Researcher: The target is a cell wall hydrolase SleB domain-containing protein from Lahexavirus, possibly just one domain of it, and the binder is a nanobody.

Target sequence: MDFASALLCLTLAIFKEAEGEGLENMRVVGDVIINRVQNDQFPKDVCSVVLQRKQFSWANGLRDRSIGSLVDVQANTLLKIGMDDIRLNAYRDSEAVARYVLSKDYKTKYKFLYFYSGKKRPHWAKNKQGLKKGRNTFVR

Starting nanobody: QVQLQESGGGLVQAGGSLRLSCAASGSTSNILGMGWYRQAPGKQREFVAISLDGVALYAGSVKGRFTISRDNAKNTVYLQMNSLEPEDTAVYYCNVLTFKKRYWGQGTQVTVSA

Predicted complex (target, then binder):
Amino acid sequence: MDFASALLCLTLAIFKEAEGEGLENMRVVGDVIINRVQNDQFPKDVCSVVLQRKQFSWANGLRDRSIGSLVDVQANTLLKIGMDDIRLNAYRDSEAVARYVLSKDYKTKYKFLYFYSGKKRPHWAKNKQGLKKGRNTFVR
Amino acid sequence: QVQLQESGGGLVQAGGSLRLSCAASGSTSNILGMGWYRQAPGKQREFVAISLDGVALYAGSVKGRFTISRDNAKNTVYLQMNSLEPEDTAVYYCNVLTFKKRYWGQGTQVTVSA
Repeated sequence: MDFASALLCLTLAIFKEAEGEGLENMRVVGDVIINRVQNDQFPKDVCSVVLQRKQFSWANGLRDRSIGSLVDVQANTLLKIGMDDIRLNAYRDSEAVARYVLSKDYKTKYKFLYFYSGKKRPHWAKNKQGLKKGRNTFVR
Repeated sequence: QVQLQESGGGLVQAGGSLRLSCAASGSTSNILGMGWYRQAPGKQREFVAISLDGVALYAGSVKGRFTISRDNAKNTVYLQMNSLEPEDTAVYYCNVLTFKKRYWGQGTQVTVSA
């Protein structure tokens, strides 16, 4: 997977999961994806991790899991943002974080493999301690 | 409103090259991205390439053979198509993304003969 494709996939995942949560929360989401790429139980590239079935709700409806489908998601996302300066800045922050965690020799700060949103603990996290940051709870 | 004018299609033998152009006119100050899609007979329209925020992305089937470029002064996007194969035969559509909507050209036919 080339850098341009990885950057698109990671930017979308960070934005969709952490817009409005600040740069550190965006980094935690980015680190989860990088940790997954480095873990033998997950796909070996960023876009395959982001497109893994049932992992990201915004991606579950894609019928064609190609780079072209993700370009269309990006286009639709930017159209919905429109001229909203707060959301445009969140999108650019998401890209900046994506570039940072994709940089050469990057080592993840956070070692989580999973996260969920909201206050209700899902069944798979029942007996696990997590780190709550904003709307997300991150779990190993 | 954005108006799109495509050109450069035609008939070429396999292994040949073509260069497509798409010039945007009208309300062009808000263009975010310019790109190309294609549709072969009996198939769904598929992504070919896009130039957005200084980043070029390509469909896997054309990567290494096609090159997208922009002339921002002319609001024109180009698709250089090298090493053409019969499977590249399609109507090629210019696509322009603005903050308000996506615009589509009328399409230009590319036919690659064996």

How does the starting design sit?

Modeller: All structures and binding outcomes here are computed predictions, not measurements. Numbering runs sequentially along each chain, with no antibody scheme.

The nanobody lies across a largely helical surface. Its framework F47 covers target I67, G68 and V71, while Y37 hydrogen-bonds to target D72 and K63 pairs with target D2. In CDR2, I50 meets target V71, L52 meets Q74 and L78, and L57 meets A4, S5 and L8. Binder D53 lies near the like-charged target E95.

In CDR3, L97 rests on target A75 and L79, and F99 on G82, M83 and L88. Binder R102 forms a salt bridge with target D72 and also leans on A75 and L79.

Researcher: Each trial edits the best design so far, the parent. What happens with L57H and K101M?

Modeller: The variant is expected to be a weaker binder. In the parent, L57 sits against target A4, S5 and L8, while K101 only grazes L79. The variant has no reliable pose. A polar histidine may suit that mostly nonpolar patch poorly, but the edits cannot be separated.

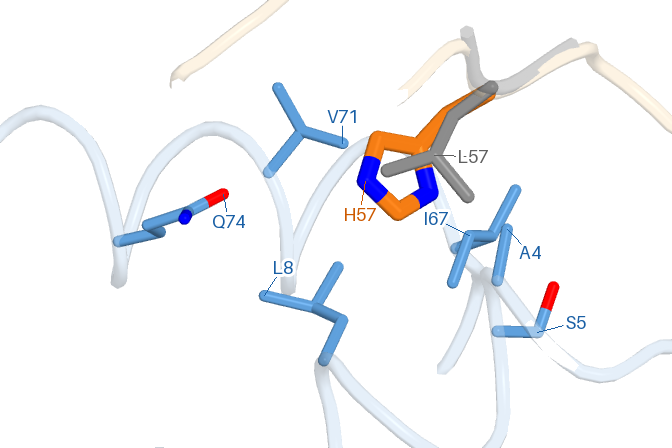
L57H near target A4, S5, L8 and I67, with the old side chain gray, the new one orange and target residues blue. In every panel, a dashed line is a polar contact in that particular model; the discussion ignores those that don't recur across predictions.

Researcher: And A56G with K100T?

Modeller: This pair is expected to make a much weaker binder. Binder A56 only brushes target A4, and K100 only brushes L79, yet the variant cannot be placed with confidence. Glycine could loosen CDR2, but such marginal contacts do not explain the loss.

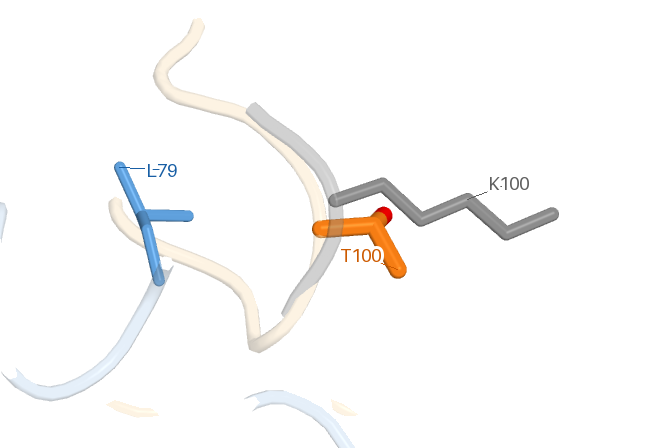
K100T beside target L79.

Researcher: What does L57I do?

Modeller: It is expected to give a stronger binder, and it becomes the parent. Isoleucine keeps leucine's contacts with target A4 and L8 and exchanges S5 for I67. Branching closer to the backbone, it appears to fit the nonpolar part of this patch better.

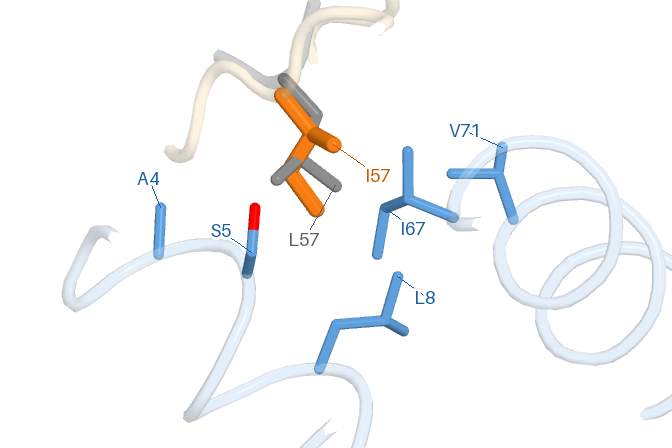
L57I among target A4, S5, L8, I67 and V71.

Researcher: What about L32F in CDR1, together with K101A?

Modeller: A weaker binder is expected. Binder L32 rests on target L78, and phenylalanine extends that contact to Q74. A101, like the lysine, hardly reaches target L79. Although binder I57 gains target V71, L52 loses L78, and F99 loses G82 and M83. The larger ring may be displacing useful packing.

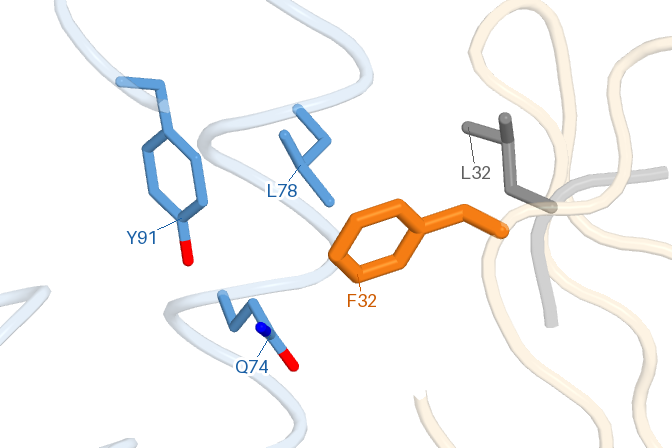
L32F near target Q74, L78 and Y91.

Researcher: And L32F alone?

Modeller: That is expected to be a far weaker binder than the parent. Where leucine lay against target L78, phenylalanine leaves no dependable pose. Both trials suggest the ring is too bulky here. The milder loss alongside K101A hints that alanine offsets some of the cost.

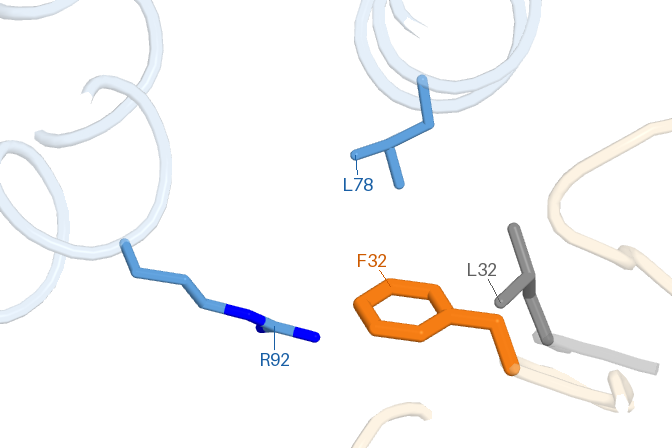
L32F near target L78 and R92.

Researcher: How does I57Y with L97K fare?

Modeller: The expectation is a much weaker binder, with no trustworthy pose. The parent's I57 fits against target A4, L8 and I67, and its L97 against A75 and L79. Tyrosine adds bulk at one nonpolar patch and lysine brings charge to the other, so either could be responsible.

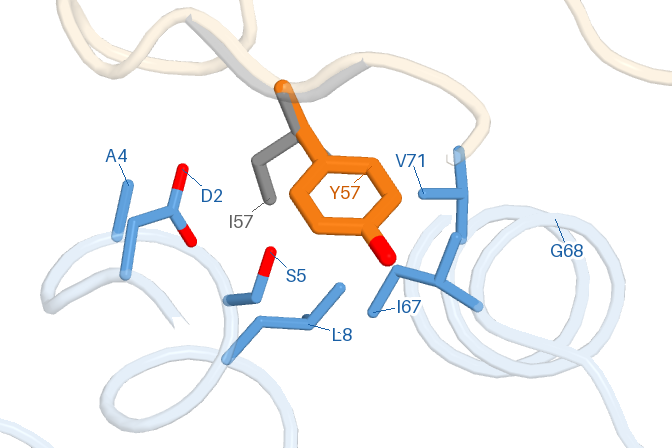
I57Y laid onto the parent's pose, near target A4, L8, I67 and V71.

Researcher: What comes of L52T?

Modeller: It is expected to yield a weaker binder. Leucine spans target Q74 and L78, whereas threonine makes no lasting contact. The shorter, more polar side chain probably leaves that stretch of helix less well covered.

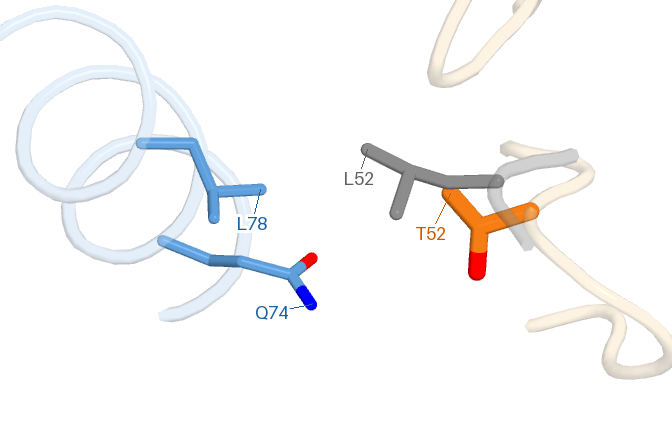
L52T beside target Q74 and L78.

Researcher: And R102G?

Modeller: A far weaker binder is expected. Arginine pairs its charged tip with target D72 and lies against A75 and L79. Glycine can do neither, and the pose becomes uncertain. The loss could reflect charge, packing or added flexibility in CDR3.

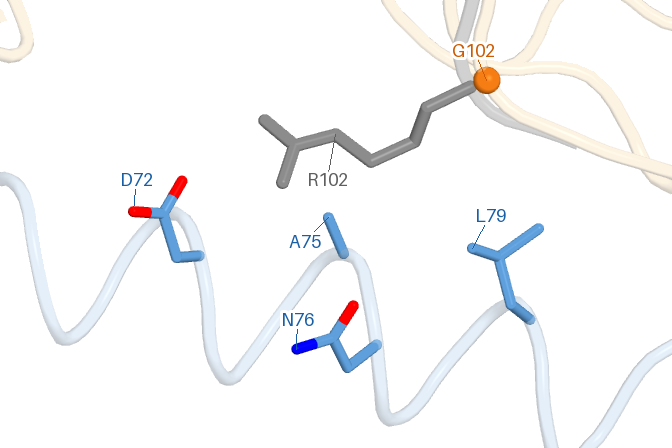
R102G laid onto the parent's pose, near target D72, A75, N76 and L79.

Researcher: What happens with F99R and K101A?

Modeller: This variant is expected to be a much stronger binder, and it becomes the parent, retaining I57. Binder F99 lay against target G82 and M83. Arginine covers those and L88, hydrogen-bonds to the G82 backbone and forms a salt bridge with D85. Binder K100 also settles against target M83, while A101 still only skims L79.

Arginine plausibly suits this target loop because its stem can pack while its tip binds polar groups. Still, this trial does not divide the credit between the edits.

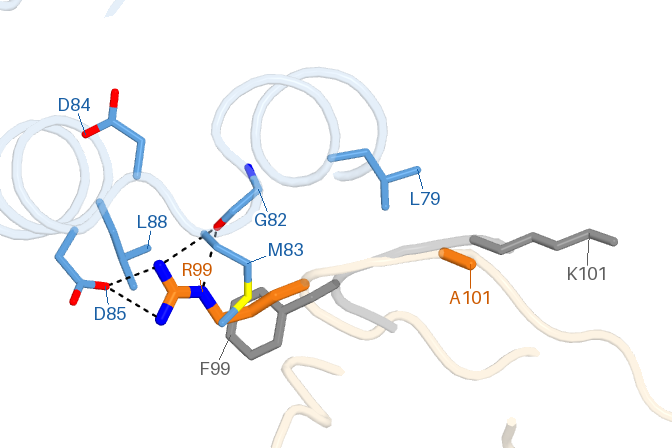
F99R and K101A near target L79, G82, M83, D85 and L88.

Researcher: From that parent, what do A101P and R102K do?

Modeller: They are expected to produce a much weaker binder. A101 has little contact to lose, but R102 engages target D72, A75 and L79, and no convincing pose remains. Lysine keeps the charge but lacks arginine's broad hydrogen-bonding tip, while proline may distort CDR3. Either could matter.

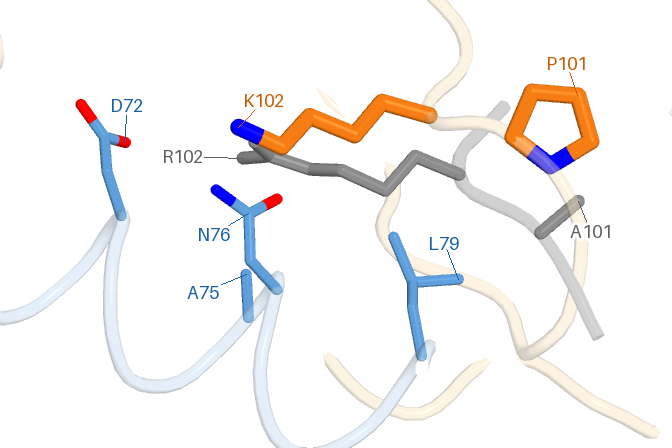
R102K and A101P near target D72, A75, N76 and L79.

Researcher: How about N30V?

Modeller: It is expected to be about as strong a binder as the parent, which stays. Binder N30, in CDR1, only grazes target M83, and valine finds no steady partner. There seems to be little interaction to lose.

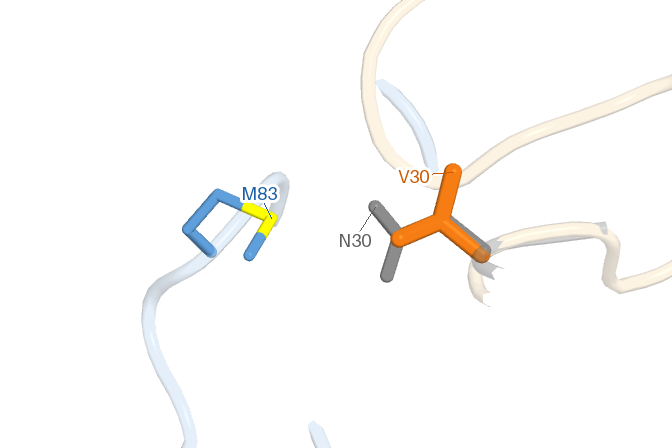
N30V near target M83.

Researcher: And N30G?

Modeller: Expected binding is essentially unchanged, so N30 stays. Glycine gives up the faint touch on target M83, and binder K100 loses its packing there too. Neither contact appears essential.

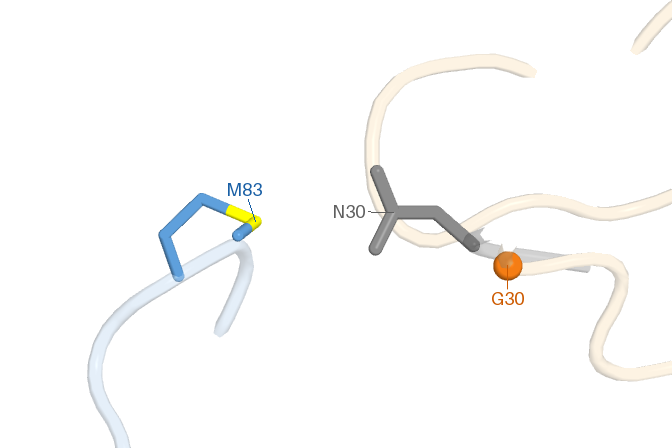
N30G near target M83.

Researcher: What about L52F with R99L?

Modeller: That combination is expected to be a weaker binder. Binder F52 still covers target Q74 and L78. L99, however, keeps only target M83, giving up the hydrogen bond, the salt bridge and the packing on G82 and L88. Binder L97 also loses target L78, and K100 loses M83. The contacts point toward the missing arginine, though L52F may contribute.

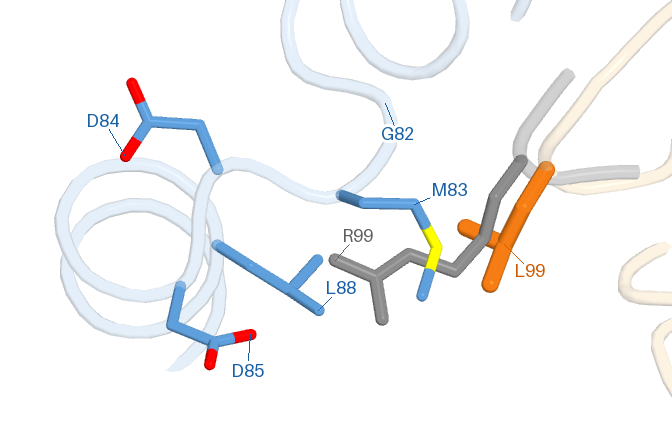
R99L near target G82, M83, D85 and L88.

Researcher: What do L32I and D53S do?

Modeller: The result is expected to be a comparable binder, so neither is kept. Binder I32 preserves the contact with target L78, though L52 loses it. In this parent, D53 pairs with target R92 while lying near the negative E95. Serine gives up that salt bridge but hydrogen-bonds to E95, and gains a backbone hydrogen bond with the target's own R99. The gains and losses may cancel.

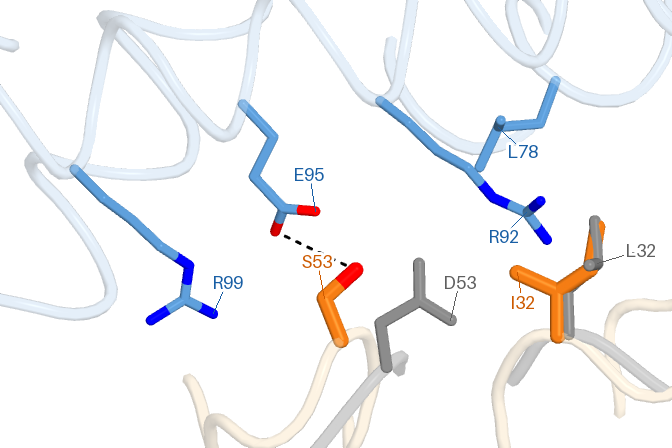
D53S and L32I near target L78, R92, E95 and R99.

Researcher: And L52I with K100R?

Modeller: No real change in binding strength is expected, and the parent stays. Binder I52 keeps target Q74 but misses L78, while R100 lies against target M83 as lysine does. These conservative edits seem tolerated together.

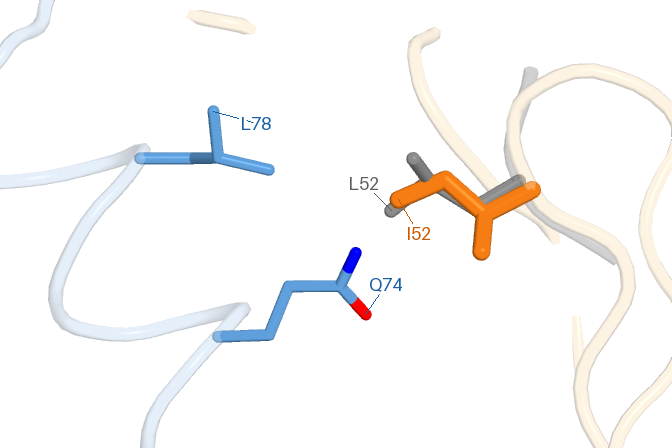
L52I beside target Q74 and L78.

Researcher: How does L52R with D53N turn out?

Modeller: It is expected to be a much weaker binder, and the pose shifts. Position 52 leaves target Q74 and L78, with arginine instead touching L79 and hydrogen-bonding to its backbone. N53 meets target M83, without aspartate's salt bridge to R92. Binder R99 loses its packing on target G82, and K100 on M83.

Since the D53S variant tolerates losing that salt bridge, the charge at 52 is the likelier cause, though it is not isolated.

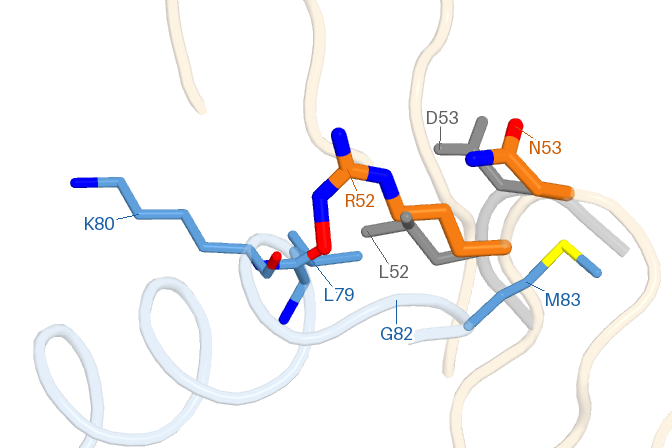
L52R and D53N, with the parent laid onto the variant's pose, near target L79, K80, G82 and M83.

Researcher: What about Y58L and R99Y?

Modeller: These are expected to make a weaker binder. Binder position 58, in CDR2, only brushes target I67 with either side chain. Y99 retains target M83 but none of arginine's other contacts, and again binder L97 loses target L78 and K100 loses M83. The resemblance to the R99L variant supports a role for arginine, although each trial includes another edit.

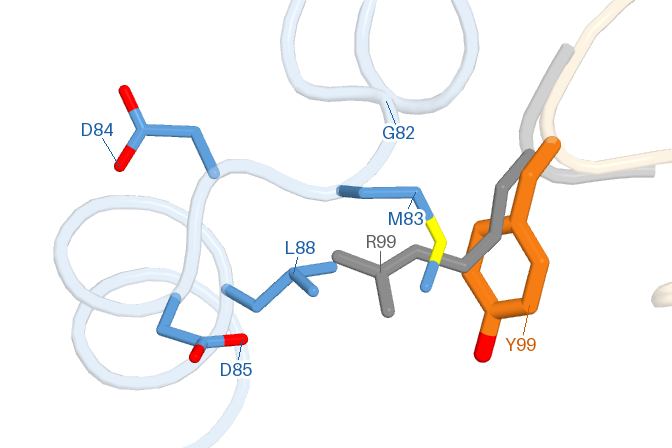
R99Y near target G82, M83, D85 and L88.

Researcher: And K100N?

Modeller: It is expected to be a similarly strong binder, and is not carried forward. Lysine rests on target M83, whereas asparagine only skims L79 and M83. Neither that packing nor the positive charge seems necessary.

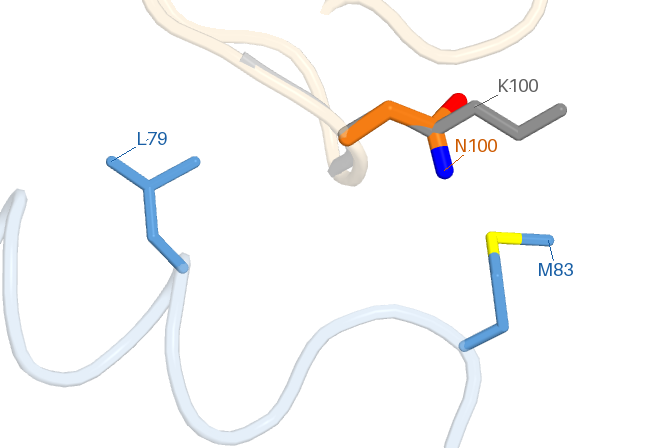
K100N near target L79 and M83.

Researcher: Which design comes out best overall?

Modeller: The one carrying L57I, F99R and K101A. It has a confidently modelled interface and is expected to be a much stronger binder than the start.

Final nanobody: QVQLQESGGGLVQAGGSLRLSCAASGSTSNILGMGWYRQAPGKQREFVAISLDGVAIYAGSVKGRFTISRDNAKNTVYLQMNSLEPEDTAVYYCNVLTRKARYWGQGTQVTVSA

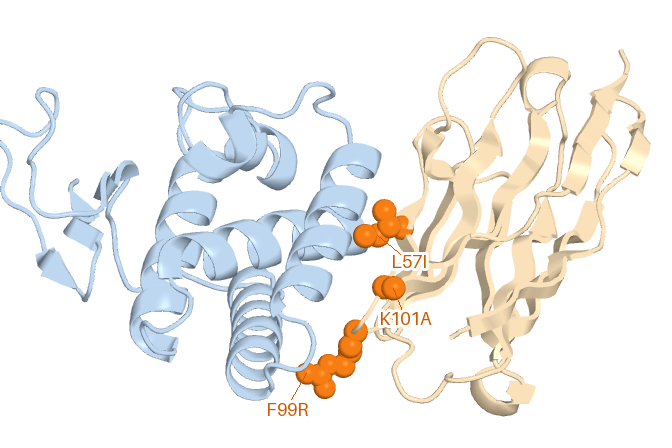
The whole final complex, with the target pale blue, the binder pale orange and side chains that differ from the start as orange spheres.

Researcher: So what does this target want from a binder?

Modeller: The predictions favor aliphatic side chains on its nonpolar helical surface. That means binder I57 against target A4, L8, I67 and V71, L32 and L52 around target L78, and L97 against target A75, L78 and L79. Isoleucine appears acceptable at 32 and 52 in the combinations tried.

They also favor arginines that combine packing with charge pairing: binder R99 at target G82, M83, D85 and L88, with alanine at 101, and binder R102 at target D72, A75 and L79. Binder Y37, F47, I50 and K63 contribute contacts but are never varied. Positions 30 and 53 allow some freedom, as does 100, although the A56G and K100T pair fares badly.

The predictions argue against phenylalanine at binder position 32, threonine at 52 and glycine at 102. With less certainty, because the edits come in pairs, they also discourage rings at 57, positive charge at 52 or 97, proline at 101 with lysine at 102, and replacing the binder's R99 with leucine or tyrosine.